The target is aspartyl-tRNA synthetase from Nitratireductor.

Target sequence: MAGAAMLVVCSLFLQIPQAQAQSVTKGASGYPLPRYASLKSERVNMRVGPGREYQVEWMYLKRGLPMEIIQEYDNWRKVRDAEGNEGWIMHSLLSGSRTAIIAPWEKGEGMIDMLNAANPAAAIVARVEPGVVATVSQCSNGWCELTISGTEGYIRQNQLWGVYPDEDVKG

Starting binder sequence: MNILPITLADGRPAEVGVEVTVFPDNPDGYKFSYWLVNPDPQFTDKDIIRILAAHEREMLAFAIKLVAAAR

The two are predicted to dock like this:
């Protein structure tokens, strides 16, 4: 009598492996959706649909521009840029290398302080114009370590487009 | 309106209309559209798609020149 109850419990655990049930958010690549990536080439076509037969509606001219992948279909990725433009890009034109745009919502004279440590009281190593693209080395605890034109430093994640709130990013 | 002359597979001349939109506060990309000007009424949508796809490299090169002139 006791052995039958234990077998039922084991069967329920096998039916509810939580990690398997939650993989529905993964795309055809097996990677999570959404996720950030970056443009691999200096000229990247973005199409109205997932295939070469679809018109190119947008062209990017900046290698390393961060993109948010929001859907996948075969070798195509639906992306969203920092301005809210959406379209399809061939997967071979995207890199898993992480980049971010500094405060792209800022339009004025505001400069963003890049600090020598992940601490609001740390010394300023550079002041950065909004819209600059940076390489992301790592992120943790609300800060990202970035490289801009050979200068390294820290900026808060909430001042970046290209990372999620409180996202851990490993270099 | 910007017009790119092309030659169809059957040798007939045709024209592609091209428009570009540049954004002063976002110089890293641009939007464009293209269409066959006054297409043969017998062309299906699939025919038009094939024609535009066959000339895509030429159309994109033309669009890049328009972007350069607009910036």
């Amino acid at each position: 009598m006791a052995g039958a109850a234990m077998l039922v419990v084991c069967s329920l655990f096998l039916q509810i492996p939580q990690a398997q049930a939650q993989s529905v958010t993964k795309g055809a690549s097996g990677y999570p959706l959404p996720r950030y990536a970056s443009l691999k080439s200096e000229r990247v076509n973005m199409r109205v649909g997932p295939g070469r037969e679809y018109q190119v509606e947008w062209m990017y001219l900046k290698r390393g521009l961060p993109m948010e992948i929001i859907q996948e279909y075969d070798n195509w990725r639906k992306v969203r840029d920092a301005e809210g433009n959406e379209g399809w890009i061939m997967h071979s034109l995207l890199s898993g290398s992480r980049t971010a745009i500094i405060a792209p919502w800022e339009k004025g004279e505001g400069m963003i302080d890049m600090l020598n440590a992940a601490n609001p009281a740390a010394a300023i190593v550079a002041r950065v114009e909004p819209g600059v693209v940076a390489t992301v080395s790592q992120c943790s605890n609300g800060w990202c370590e970035l490289t801009i034109s050979g200068t390294e430093g820290y900026i808060r994640q909430n001042q970046l487009w290209g990372v999620y709130p409180d996202e851990d990013v490993k270099g | 309106m910007n017009i790119l002359p092309i030659t169809l597979a059957d040798g007939r001349p045709a024209e592609v209309g091209v428009e570009v939109t540049v954004f002063p506060d976002n110089p890293d990309g641009y939007k464009f559209s293209y269409w066959l000007v006054n297409p043969d009424p017998q062309f299906t949508d699939k025919d038009i798609i094939r024609i535009l796809a066959a000339h895509e490299r030429e159309m994109l090169a033309f669009a890049i020149k328009l972007v350069a002139a607009a910036r």

All structures and binding effects here are model predictions, and experiments might show something different.

Problem: With the starting design as the template, what does E56M do in the binder's first helix?

Solution: E56M scores below the template. Binder Glu56 forms a salt bridge with target Arg47, whereas the methionine variant cannot be placed reliably on the target. Losing the charge pair is the likely cause, and Glu56 stays.

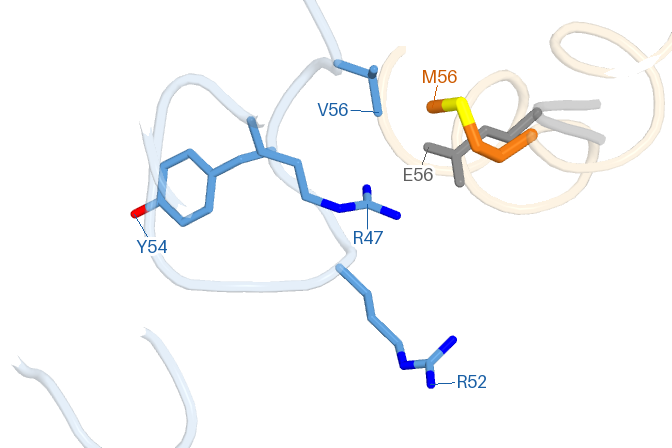
E56M is shown with the old side chain in gray, the new one in orange, and target Arg47, Arg52, Tyr54 and Val56 in blue. Each close-up shows one of several predicted models, with close polar atoms joined by dashes; a bond that most other predictions lack is treated as absent in the text.

Problem: How does F32E, in the binder's third strand, fare?

Solution: The calculation disfavors F32E. Binder Phe32 rests against target Val56 and Glu57 and shares a backbone hydrogen bond with the latter. The variant has no dependable pose, but a carboxylate plausibly sits poorly between a hydrophobic side chain and another acid.

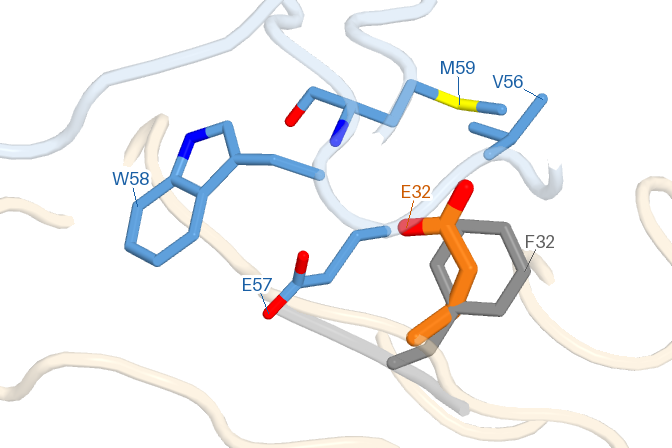
F32E is laid onto the template's pose beside target Val56, Glu57, Trp58 and Met59.

Problem: What follows from F23I in a binder loop?

Solution: The F23I variant is predicted to bind more weakly. Binder Phe23 lies against target Trp58, and with isoleucine the binding arrangement becomes uncertain. A side chain that branches next to the backbone may have the wrong shape to meet the indole ring.

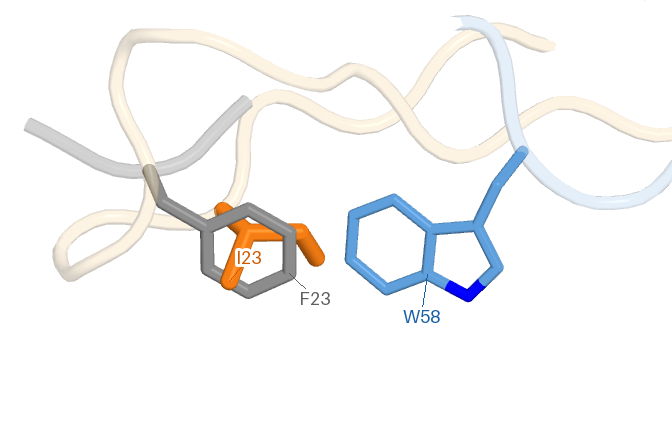
F23I appears next to target Trp58.

Problem: How does F32V compare with the template, still the starting design?

Solution: F32V comes out far ahead in the prediction and becomes the template. Binder Val32 keeps the contacts with target Val56 and Glu57, including the backbone hydrogen bond. Elsewhere, binder Asn26 gains a hydrogen bond to target Glu83, while binder Ile64 loses touch with target Met59. These small shifts hardly explain so large a gain. Valine favors strand conformations and may fit the paired strands better than a bulky ring.

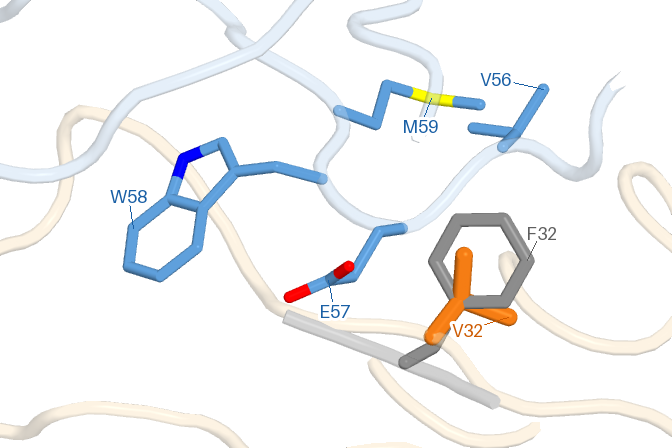
F32V is drawn with target Val56, Glu57, Trp58 and Met59.

Problem: What happens when E56K reverses a charge on the binder's helix?

Solution: E56K is predicted to diminish binding sharply. The glutamate that pairs with target Arg47 is gone, and no trustworthy pose emerges. Lysine probably repels the arginine, which together with the methionine result suggests that this position needs a negative charge.

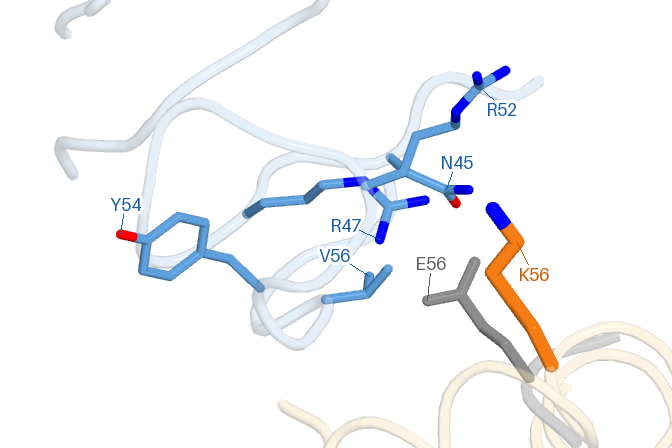
E56K is overlaid on the template's pose near target Asn45, Arg47, Arg52, Tyr54 and Val56.

Problem: What is the effect of K31R in the binder's third strand?

Solution: K31R scores about level with the template and is not kept. Arginine leans on target Trp58 just as lysine does, though binder Asn26 loses its hydrogen bond to target Glu83. Either long, positive side chain seems to serve.

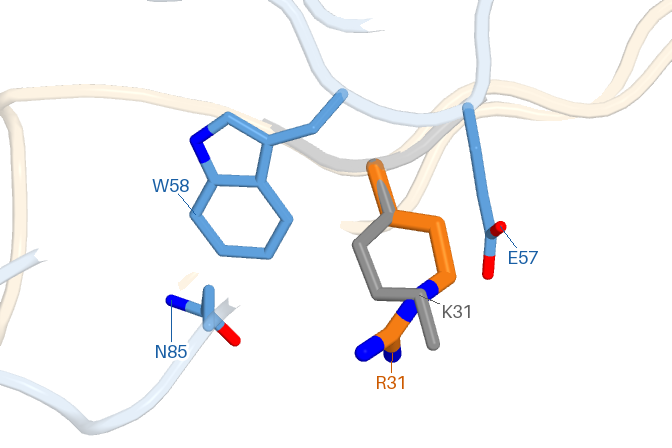
K31R is shown among target Glu57, Trp58 and Asn85.

Problem: How does K31L fare at the same position?

Solution: K31L falls far behind in the prediction. Binder Lys31 touches target Trp58 in the template, but the leucine variant has no reliable placement. Hydrophobic contact alone appears insufficient. Positive charge may matter beside target Glu57, with which Lys31 forms a salt bridge in the starting design, although not in this template.

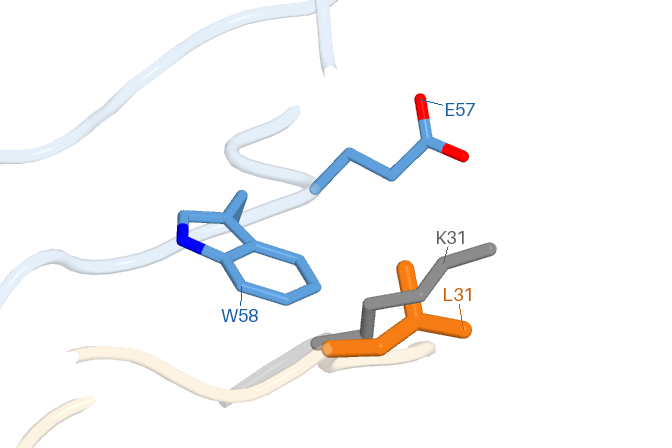
K31L appears beside target Glu57 and Trp58.

Problem: What does F23L do in the binder's loop?

Solution: F23L leaves predicted binding about unchanged, so Phe23 stays. Leucine preserves the contact with target Trp58. Target Met59 gains binder Val32 and Ile64 as neighbors and loses binder Tyr30, while the hydrogen bond from binder Asn26 to target Glu83 disappears. An aromatic ring seems dispensable. The contrast with isoleucine points to shape, though the two mutations are made on different templates.

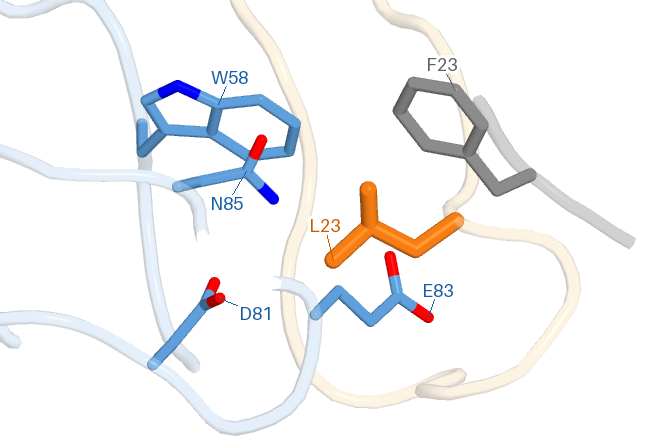
F23L is drawn with target Trp58, Asp81, Glu83 and Asn85.

Problem: Where does Y30I, in the binder's third strand, rank?

Solution: Y30I scores above the template and is carried forward. Binder Tyr30 contacts target Met59 and Leu61, whereas isoleucine gives up Leu61 but retains both the packing and the backbone hydrogen bond with Met59. Binder Val32 and Ile64 now also reach that methionine, and binder Asn26 loses its hydrogen bond to target Glu83. Isoleucine's preference for strands, along with closer hydrophobic packing around Met59, may account for the gain.

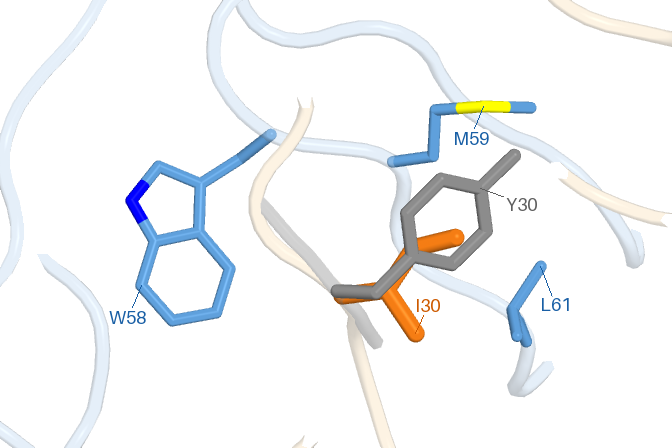
Y30I is shown against target Trp58, Met59 and Leu61.

Problem: What comes of I49Q in the binder's first helix?

Solution: I49Q is predicted to boost binding and joins the template. Binder Ile49 only grazes target Glu53, while glutamine lies against it and hydrogen bonds to its backbone. A longer side chain ending in an amide apparently suits this exposed loop, offering a bond that isoleucine cannot make.

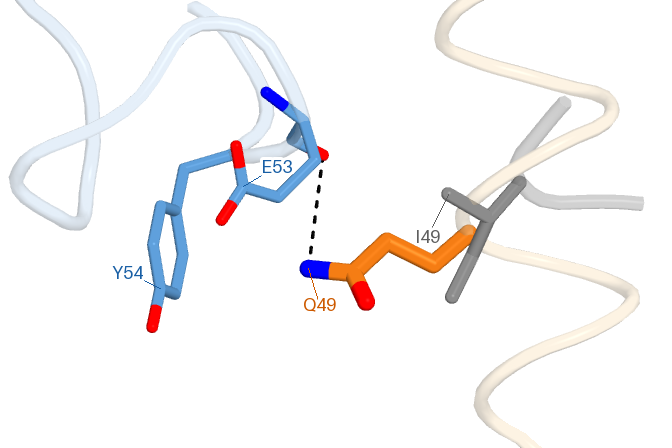
I49Q appears near target Glu53 and Tyr54.

Problem: How does G29K, in the binder's third strand, change the prediction?

Solution: The G29K variant is predicted to bind more tightly and becomes the template. Binder Gly29 makes only marginal contact with target Trp58, Met59 and Tyr60. Lysine runs along Trp58 and Tyr60 and forms salt bridges with target Asp81 and Glu83, while binder Asn26 trades packing against Glu83 for a hydrogen bond. The likely advantage is a double match, with a hydrocarbon stem for the rings and a positive tip for the acids.

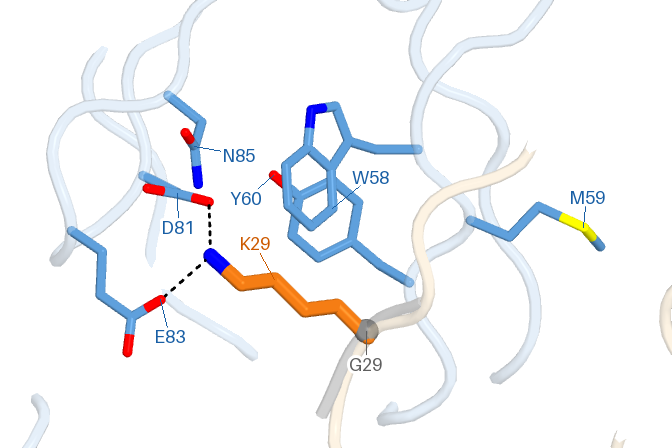
G29K is drawn among target Trp58, Met59, Tyr60, Asp81, Glu83 and Asn85.

Problem: What does Y34W do farther along that strand?

Solution: Y34W is disfavored by the calculation. Both residues contact target Gln55 and hydrogen bond to it through their own backbone. Tryptophan, however, replaces tyrosine's hydrogen bond to the backbone of target Val56 with simple packing, and binder Val32 loses contact with target Met59. The hydroxyl seems worth more than a larger ring, and Tyr34 stays.

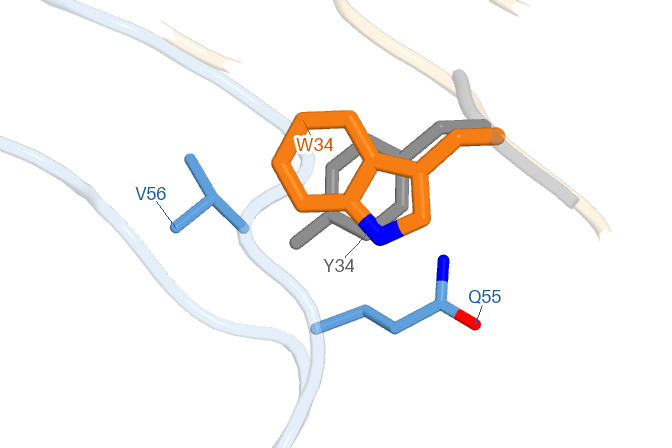
Y34W is shown beside target Gln55 and Val56.

Problem: How does the binder loop mutation D28Y compare with the template?

Solution: D28Y comes out roughly even and is not adopted. Like binder Asp28, tyrosine shares a backbone hydrogen bond with target Leu61 and touches target Lys62 and Leu65. It also reaches target Val133 and hydrogen bonds to the backbone of target Gly131. Why these additions bring no predicted benefit is unclear.

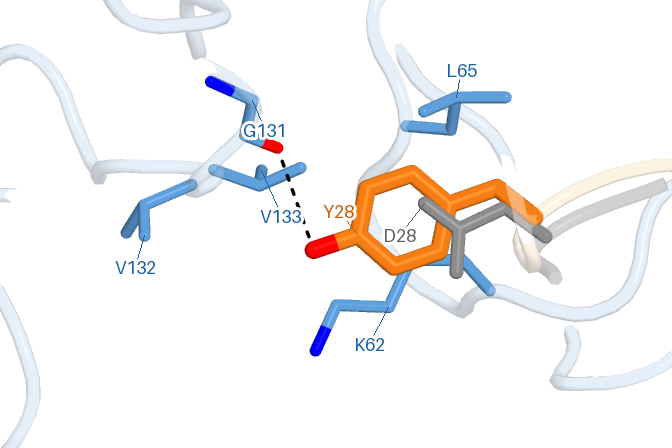
D28Y appears with target Lys62, Leu65, Gly131, Val132 and Val133.

Problem: What is the effect of V32I in the binder's third strand?

Solution: V32I makes little difference to the prediction, so Val32 remains. Isoleucine keeps the backbone hydrogen bond with target Glu57 and the contact with target Met59, but loses valine's packing against target Val56 and Glu57. Their shared character as beta-branched hydrophobic residues may count for more than the exact contacts.

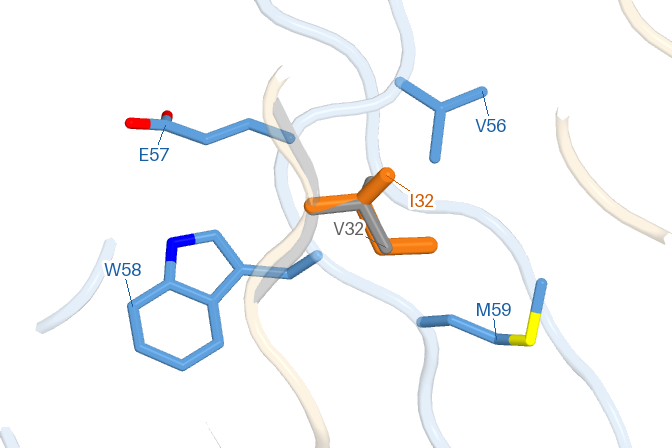
V32I is drawn beside target Val56, Glu57, Trp58 and Met59.

Problem: How does the binder fare with K29R?

Solution: K29R scores on a par with the template, which keeps Lys29. Arginine still lies against target Trp58 and Tyr60 and pairs with target Glu83, but lacks lysine's salt bridge to target Asp81. A long, positive side chain seems sufficient even without that bridge.

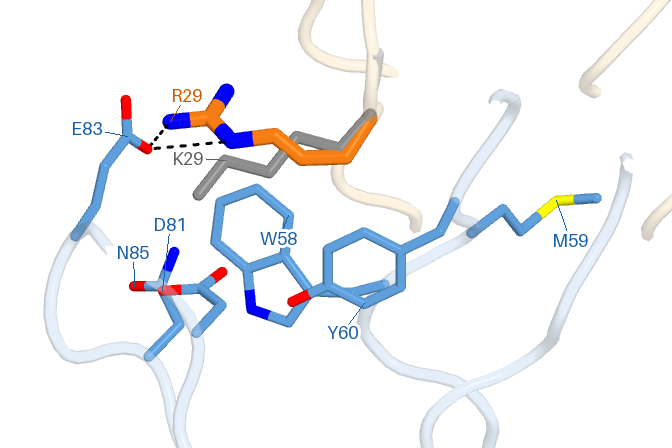
K29R is shown among target Trp58, Met59, Tyr60, Asp81, Glu83 and Asn85.

The best design overall carries G29K/Y30I/F32V/I49Q. It scores far above the starting design, and its interface is predicted with confidence.

Final binder sequence: MNILPITLADGRPAEVGVEVTVFPDNPDKIKVSYWLVNPDPQFTDKDIQRILAAHEREMLAFAIKLVAAAR

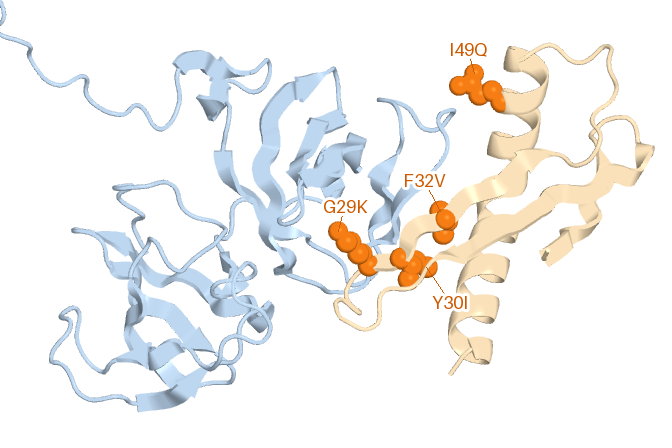
The whole final complex has the target in pale blue and the binder in pale orange, with the G29K/Y30I/F32V/I49Q side chains as orange spheres.

Against this target, the predictions favor a binder whose third strand and preceding loop hydrogen bond to the backbone of target Glu57, Met59 and Leu61. Beta-branched hydrophobic residues suit that strand, with isoleucine at binder position 30 and valine or isoleucine at 32, both meeting target Met59. Lysine or arginine is favored at binder positions 29 and 31, where target Trp58 lies among acidic residues. Binder position 23 accepts phenylalanine or leucine against the same tryptophan, and position 34 prefers tyrosine, probably for its hydroxyl.

On the binder's helix, the predictions favor Glu56 opposite target Arg47 and Gln49 at the backbone of target Glu53. Binder Leu60 and Ile64 also cover target Met59, though no variant tests them. The binder mutations to avoid are those that remove or reverse the charge at 56, put an acid at 32, restore the aromatic rings at 30 or 32, or introduce leucine at 31, isoleucine at 23 or tryptophan at 34.